Side-chain changes in a minibinder against Immunity protein 8

The target is Immunity protein 8 from Burkholderiaceae: MKIIEQYESFHDWYLLGIAADVDKQVVELHLMFDNKKDRVRLSFGGATRCWANDFLIQNIMYSIKVLTDFNSDEYRKGLALLDKSYSWGKGKPLKNIAFVQATLGAELLIEFDSLEVEPEPSV

The starting minibinder is: MSEAERDVEALERFLLERGFIREENILGRPYYVGPELVVRIGDRYAVFQRTANGRYVKIKIPNAIDSKELREAARELGVSSSTNLALADSN

This is the structural model for those sequences.
Amino acid sequence: MKIIEQYESFHDWYLLGIAADVDKQVVELHLMFDNKKDRVRLSFGGATRCWANDFLIQNIMYSIKVLTDFNSDEYRKGLALLDKSYSWGKGKPLKNIAFVQATLGAELLIEFDSLEVEPEPSV
Amino acid sequence: MSEAERDVEALERFLLERGFIREENILGRPYYVGPELVVRIGDRYAVFQRTANGRYVKIKIPNAIDSKELREAARELGVSSSTNLALADSN
């Protein structure tokens, strides 16, 4: 996805938080750049399964990969982990998977339809 | 292979030669476990984290492993002299 590439897959960004809005079916990630000033919100629309592991006080992202090729080996591996973790979701129509690797802290898999990327004002 | 990739591989080899053990998190990123430190490696920065309390320092991956930055990171975290010597003694 081109917008993710413009941010270098958010490499070295801090993951500050994750929020779910069940009414809108949105999962939000709140990211902060290394300068501790610039913030970006990622909004994953049509979110159905969200797997998170090892969330710490400080989380440093290695990358976000948006897997849209449902035939790729990477997609199949991500789907298998989601199916193992959330067996109730098996057999549903396939959706994009956000594959969020960590240098430190939180690892994420997010099953979703659409992505919005917006700068956030800092307080 | 890029220059940055060579620097990452050199750091990984340096840690393995000093007895650090390679582990992986669930989504496949490696980290290196020693007696007092865990080292986590990105493309440009490495995170040296003290196991006893979770404090960490983030340093730029050096072009040469016998770097003052590695020694200073170990000192800032308060690791023992034997661990400092392992990081400092590079030949």
């Amino acid at each position: 996805m081109k917008i993710i590439e413009q941010y270098e897959s958010f490499h070295d960004w801090y993951l500050l938080g994750i929020a779910a809005d069940v009414d809108k079916q949105v999962v939000e990630l709140h990211l902060m750049f290394d300068n501790k000033k610039d913030r970006v919100r990622l909004s994953f629309g049509g979110a159905t399964r969200c797997w998170a592991n090892d969330f710490l006080i400080q989380n440093i992202m290695y990358s976000i990969k948006v897997l849209t090729d449902f035939n790729s080996d990477e997609y199949r591996k991500g789907l298998a982990l989601l199916d193992k973790s959330y067996s109730w979701g098996k057999g549903k129509p396939l959706k994009n998977i956000a594959f969020v690797q960590a240098t430190l802290g939180a690892e994420l898999l997010i099953e979703f339809d659409s992505l919005e990327v917006e700068p956030e004002p800092s307080v | 292979m890029s220059e940055a990739e060579r620097d990452v591989e050199a750091l990984e080899r340096f840690l393995l030669e000093r007895g650090f053990i390679r582990e992986e998190n669930i989504l496949g990123r490696p980290y290196y476990v020693g007696p007092e430190l865990v080292v986590r490696i990105g493309d440009r920065y490495a995170v040296f984290q003290r196991t006893a309390n979770g404090r960490y320092v983030k340093i730029k991956i050096p072009n040469a492993i016998d770097s003052k930055e590695l020694r200073e990171a170990a000192r800032e975290l308060g690791v023992s002299s034997s661990t400092n010597l392992a990081l400092a003694d590079s030949n």

All structures and binding effects here are computed rather than measured, so any of them could be mistaken.

The first mutant changes the binder's valine 47 to proline, and the prediction is a large loss in affinity. Val47 sits in the fourth strand and only grazes the target's Ile60 and Thr103, yet with proline the binder has no reliable placement on the target. Proline lacks the backbone NH that strands use to pair, so the likely damage is to the binder's own sheet.

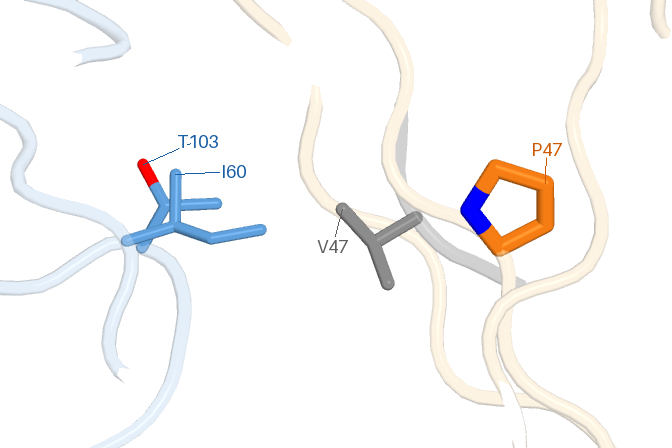
Valine 47 to proline near the target's Ile60 and Thr103, with the old side chain gray, the new one orange and target residues blue. In every panel, a dashed line is a polar contact in that particular model; the discussion ignores those that don't recur across predictions.

As a variant of the starting design, lysine 58 to serine is predicted to be a much weaker binder. Lys58, in the binder's fifth strand, forms a salt bridge with the target's Asp34. Serine is short and uncharged, so it presumably cannot replace that link, and no convincing complex emerges.

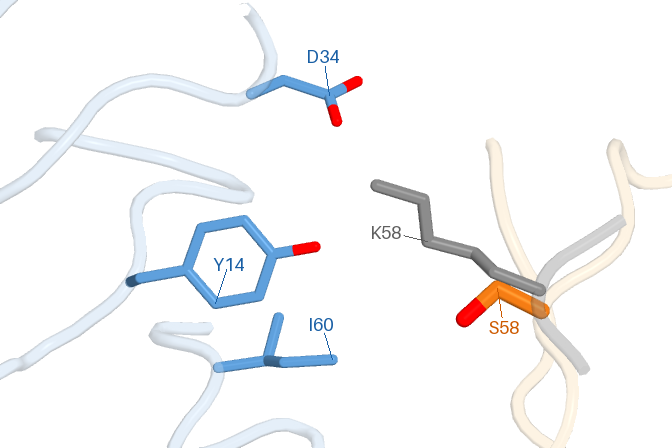
Lysine 58 to serine, with the target's Tyr14, Asp34 and Ile60.

Changing aspartate 43 to isoleucine yields a tighter binder in the prediction. The aspartate, in a binder loop, lies against the target's His11 and Tyr62 and hydrogen bonds to Tyr62. Isoleucine gives up that bond but keeps the packing, and its backbone hydrogen bond moves from the target's His11 to Asp12. The binder's Arg44 also gains a backbone bond to Asp12, and its Ile26 meets the target's Leu81. A nonpolar side chain probably suits the two rings better than a charge does. This mutant becomes the working design.

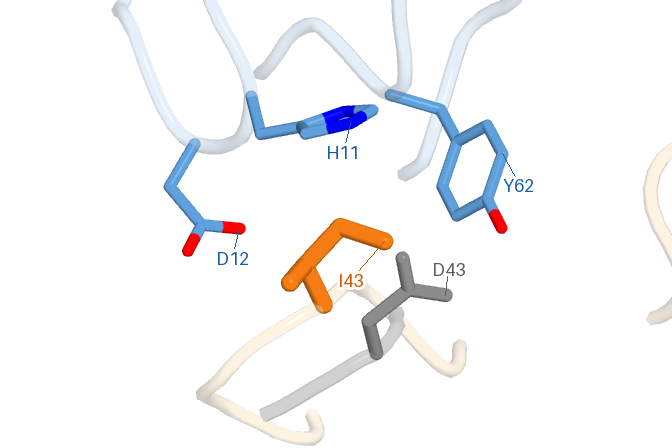
Aspartate 43 to isoleucine, with the target's His11, Asp12 and Tyr62.

The glycine 42 to threonine mutant shows poorer predicted binding. This loop glycine hardly reaches the target, whereas threonine rests against the target's His11, Asp12 and Thr103 and hydrogen bonds to Asp12. Neighboring binder residues pick up contacts too, but Ile43 leaves the target's Tyr62, and both Ile43 and Arg44 lose their backbone bonds to Asp12. The new contacts seem to cost the loop a better arrangement, and glycine stays.

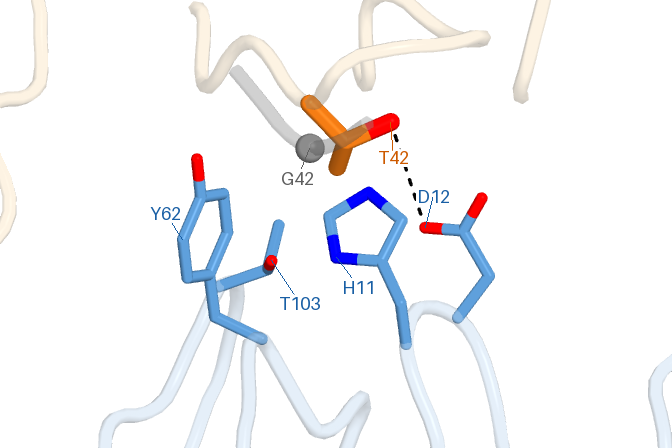
Glycine 42 to threonine, with the target's His11, Asp12, Tyr62 and Thr103.

If we change asparagine 25 to aspartate, we see far looser predicted binding. Asn25, in the binder's first strand, hydrogen bonds to the backbone of the target's Ala102 and lies against Glu107. The mutant finds no dependable position. Aspartate has nearly the same shape, but it lacks the amide's hydrogen bond donor and is probably repelled by the glutamate.

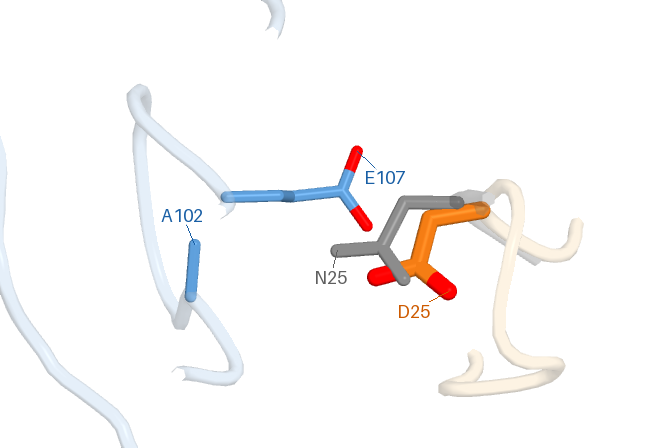
Asparagine 25 to aspartate, with the target's Ala102 and Glu107.

With glutamine 49 changed to leucine, the binder is predicted to bind much less readily. Gln49, in the fourth strand, only brushes the target's Leu104, yet leucine leaves the whole binding arrangement uncertain. The contacts do not explain so large an effect.

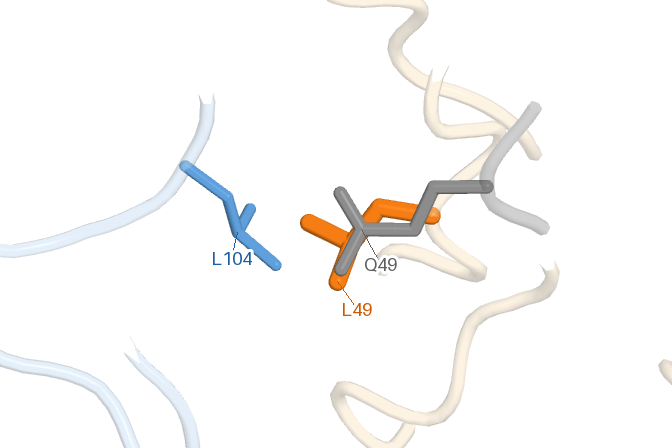
Glutamine 49 to leucine, beside the target's Leu104.

For tyrosine 56 to phenylalanine, the computed affinity is about the same. Either ring, projecting from the binder's fifth strand, covers the target's Gln58, Ile60 and Leu104, although in the mutant the binder's Ile26 loses touch with the target's Leu81. The ring appears to matter more than its hydroxyl. The working design keeps tyrosine.

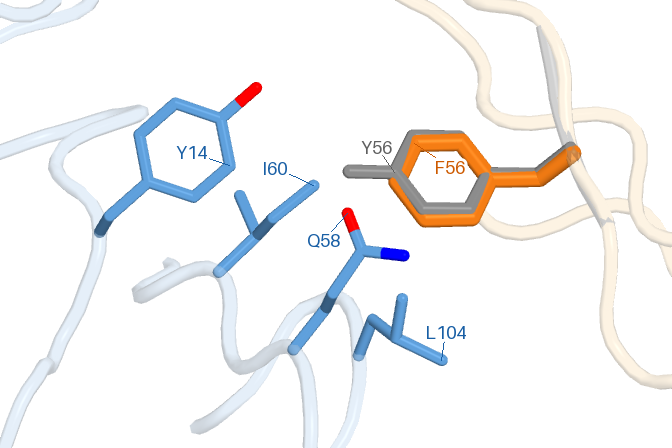
Tyrosine 56 to phenylalanine, with the target's Tyr14, Gln58, Ile60 and Leu104.

As a variant of the working design, isoleucine 41 to methionine is predicted to be about equally effective. At this position in the binder's third strand, both residues make only glancing contact with the target's Tyr62 and Thr103. The binder's Ile26 slips off the target's Leu81, and its Ile43 loses the backbone bond to the target's Asp12, at no evident cost. The change is not kept.

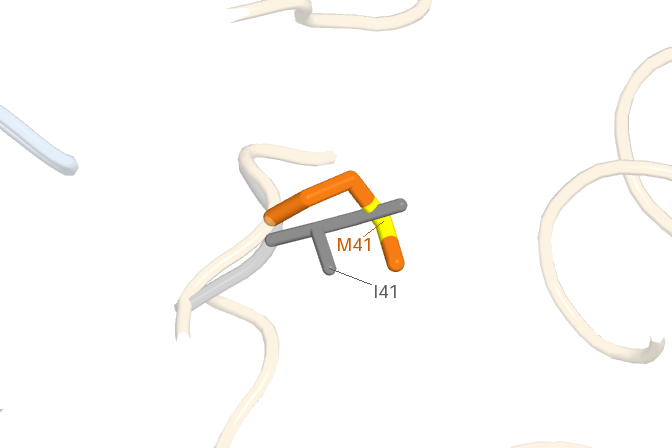
Isoleucine 41 to methionine, with no target residue near enough to draw.

Changing leucine 27 to methionine yields a far looser binder in the prediction. Leu27 reaches from a binder loop into a largely hydrophobic patch made by the target's Trp51, Phe99, Glu107 and Leu109, while its backbone hydrogen bonds to Gln101 and Glu107. Methionine gives no trustworthy complex. It is also hydrophobic, which suggests that the patch favors leucine's compact, branched shape over a longer, flexible chain.

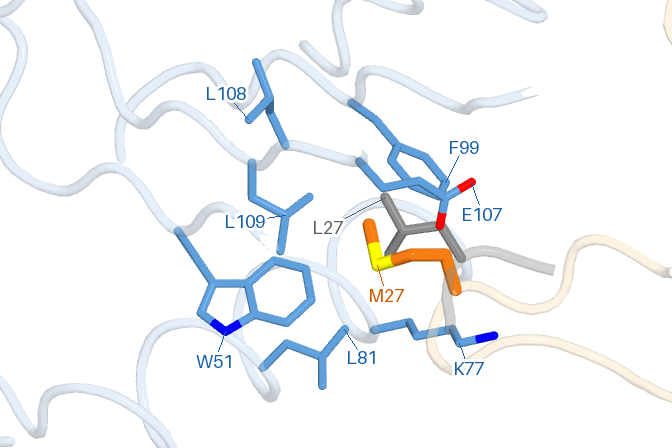
Leucine 27 to methionine, among target residues including Trp51, Phe99, Glu107 and Leu109.

The asparagine 25 to isoleucine mutant shows much poorer predicted binding, and its position on the target is unresolved. Isoleucine's side chain cannot make asparagine's hydrogen bond to the backbone of the target's Ala102, and it offers nothing to the charge on Glu107. Together with the aspartate result, this suggests the site wants a hydrogen bond donor.

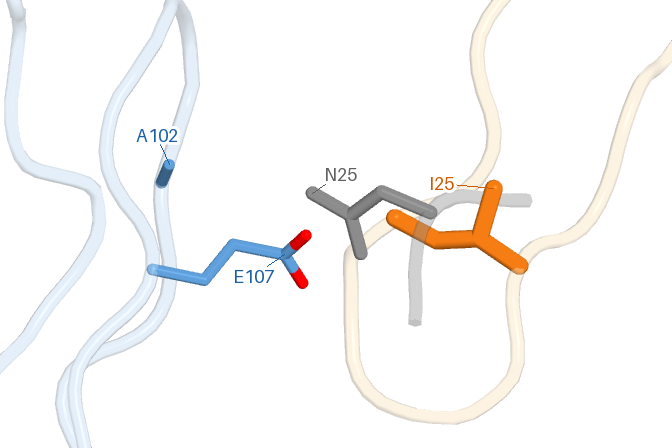
Asparagine 25 to isoleucine, with the target's Ala102 and Glu107.

If we change isoleucine 43 to tyrosine, we can expect tighter binding. Tyrosine still rests on the target's His11 and Tyr62, though without isoleucine's backbone bond to Asp12, and the binder's Tyr45 now lies against that aspartate. A broad aromatic face plausibly fits the two target rings better than either isoleucine or aspartate. This mutant becomes the working design.

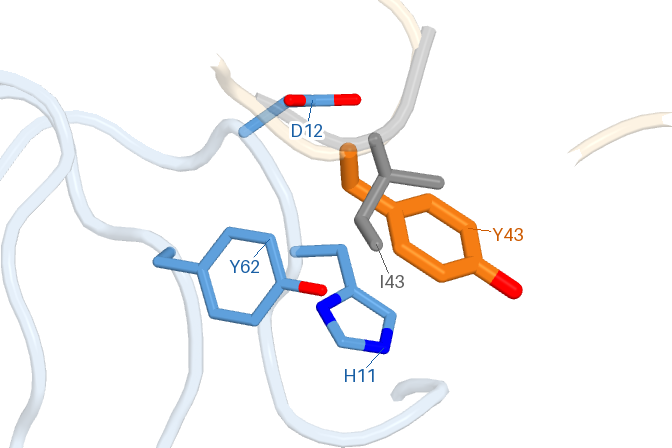
Isoleucine 43 to tyrosine, with the target's His11, Asp12 and Tyr62.

With aspartate 89 changed to alanine, the binder is predicted to bind more readily. The position lies in a loop near the binder's C terminus, and neither residue makes lasting contact with the target, so the contacts offer no explanation. Ala89 joins Tyr43 in the working design.

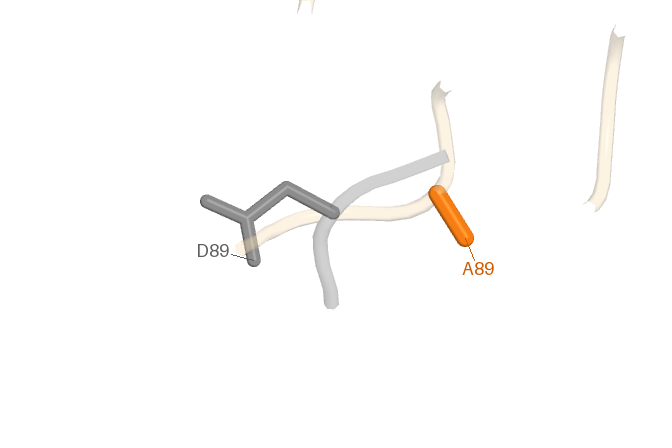
Aspartate 89 to alanine, with no target residue near enough to draw.

For arginine 40 to histidine, the prediction is essentially no change in affinity. Arg40, in the binder's third strand, lies across the target's Thr103 and Leu104. Histidine keeps both contacts and adds a hydrogen bond to the Thr103 backbone, so the shared packing may be what counts. Arginine stays.

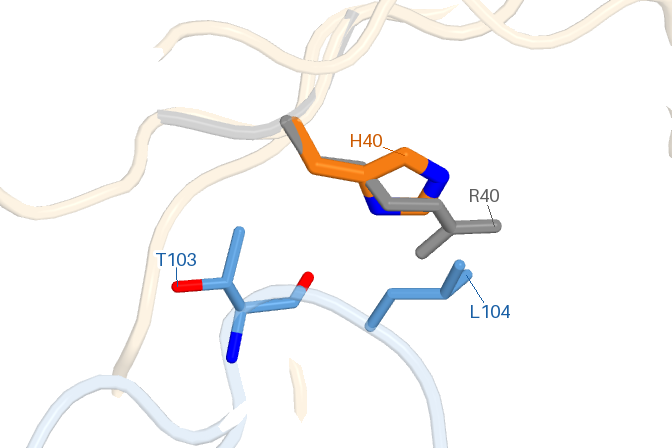
Arginine 40 to histidine, with the target's Thr103 and Leu104.

As a variant of the working design, leucine 27 to tyrosine is predicted to be a much weaker binder. Tyrosine still meets the target's Trp51, Phe99 and Glu107 and reaches Leu81, but it loses Leu109 and the backbone bonds to Gln101 and Glu107. The binder's Asn25 also lets go of the target's Ala102 and Glu107, and its Ile26 loses a backbone bond to the target's Lys77. The larger ring seems to push this whole stretch out of place.

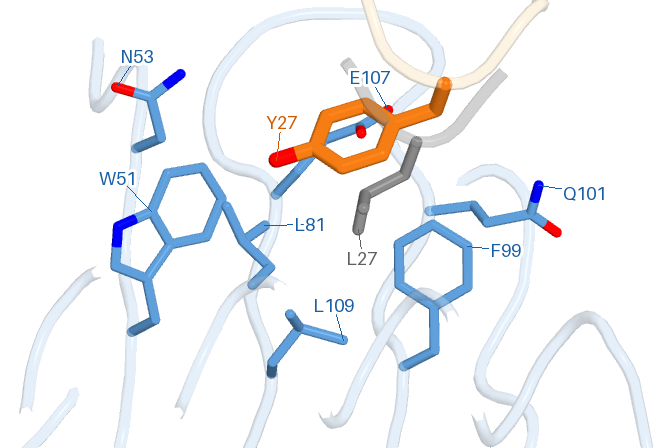
Leucine 27 to tyrosine, among target residues including Trp51, Leu81, Phe99 and Glu107.

Changing asparagine 25 to lysine yields a binder modelled as roughly equivalent to the working design. Lysine trades the hydrogen bond to the target's Ala102 backbone for one to the Gly105 backbone, lies along Ala102 and Glu107, and forms a salt bridge with the target's Asp54. Unlike aspartate and isoleucine, its side chain donates hydrogen bonds, which may be why it is tolerated. Asparagine is retained.

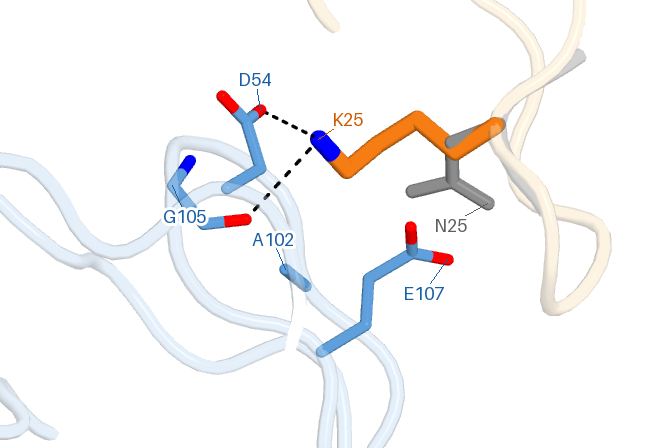
Asparagine 25 to lysine, with the target's Asp54, Ala102, Gly105 and Glu107.

The glycine 42 to histidine mutant shows far poorer predicted binding. The binder's Gly42 only skims the target's Tyr62 and Thr103, and with histidine no credible bound arrangement appears. Since threonine also fares worse here, the loop may have little room for a side chain, or may need a backbone shape that glycine adopts most easily.

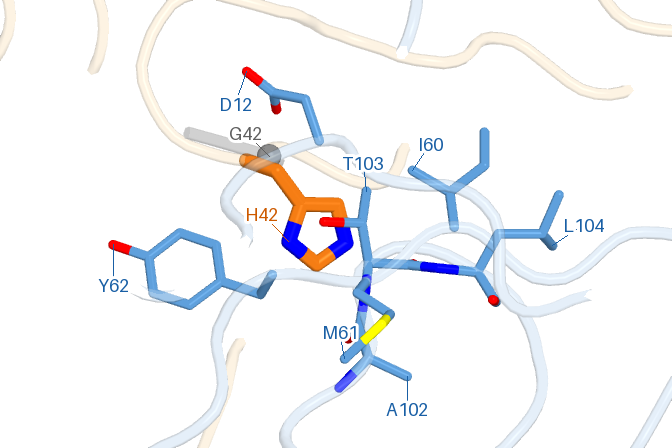
Glycine 42 to histidine, among target residues including Asp12, Tyr62 and Thr103.

If we change isoleucine 41 to leucine, we see looser binding in the prediction. Both residues sit at the fringe of the target's Tyr62 and Thr103, so the contacts do not show why leucine is costly where methionine is tolerated. Isoleucine stays.

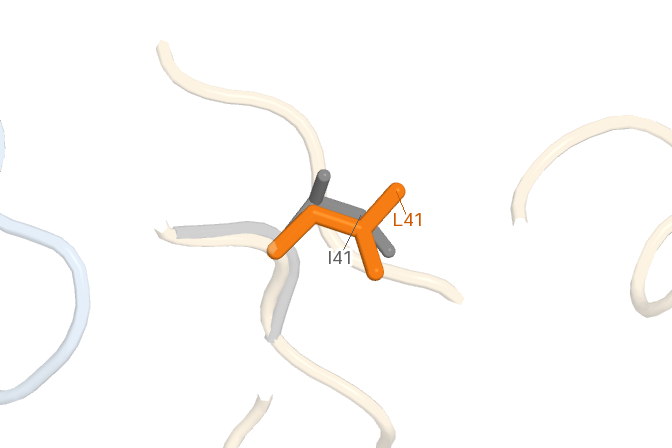
Isoleucine 41 to leucine, with no target residue near enough to draw.

With lysine 58 changed to methionine, the binder is expected to bind less readily. In the working design, Lys58 hydrogen bonds to the target's Tyr14 as well as pairing with Asp34. Methionine loses both links and leans on the target's Ile60. Contacts shift farther away too: the binder's Asn25 switches its hydrogen bond from the target's Ala102 to Glu107, and its Ile26 loses the bond to the target's Lys77. As with serine, the missing charged tip is the likely cause, and lysine is kept.

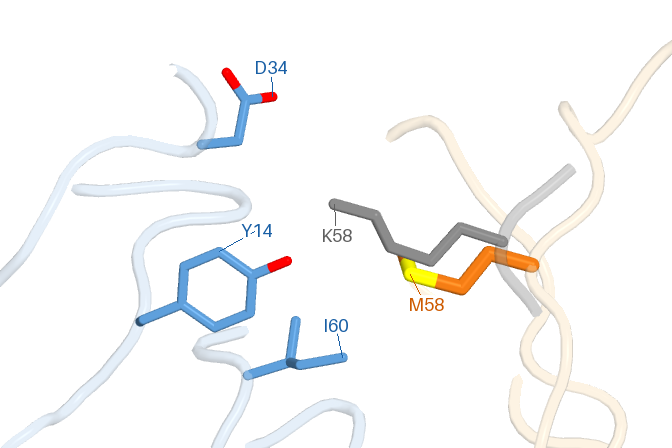
Lysine 58 to methionine, with the target's Tyr14, Asp34 and Ile60.

The best design overall carries aspartate 43 to tyrosine and aspartate 89 to alanine. It is predicted to bind far better than the start, with a confidently modelled interface. Its sequence is: MSEAERDVEALERFLLERGFIREENILGRPYYVGPELVVRIGYRYAVFQRTANGRYVKIKIPNAIDSKELREAARELGVSSSTNLALAASN

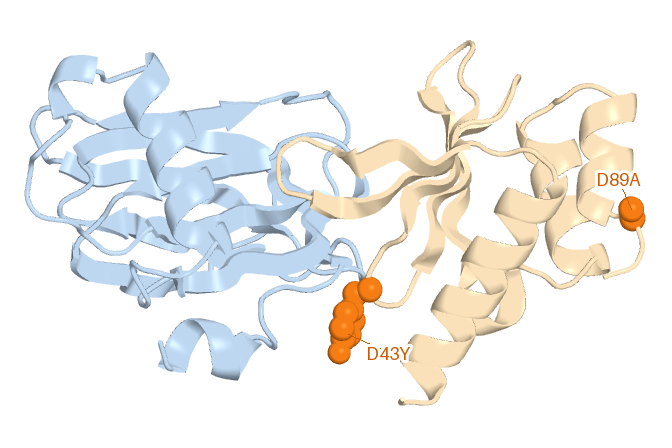
The whole final complex, with the target pale blue, the binder pale orange and the binder's Tyr43 and Ala89 as orange spheres.

The predictions favor a binder that fits the target's nonpolar surfaces closely. Binder position 27 is best as leucine, set against the target's Trp51, Phe99 and Leu109, with the binder's Ile26 beside it and both backbones hydrogen bonded to the target. Binder position 43 prefers tyrosine to isoleucine, and isoleucine to aspartate, against the target's His11 and Tyr62. At binder position 56, either tyrosine or phenylalanine covers the target's Gln58, Ile60 and Leu104, and at 40 either arginine or histidine covers its Thr103 and Leu104.

Among polar contacts, the predictions favor a donor such as asparagine or lysine at binder position 25, and lysine at 58 facing the target's Asp34 and Tyr14. The binder's Arg44 pairs with the target's Glu8 and Asp12, and its Arg29 and Tyr45 also line the interface, though none of these is varied. At the margins and beyond, the binder does best with Gly42, Val47, Gln49, Ala89 and isoleucine or methionine at 41. The changes to avoid, as computed, are methionine or tyrosine at 27, aspartate or isoleucine at 25, an uncharged residue at 58, added bulk at 42, proline at 47, and leucine at 41 or 49.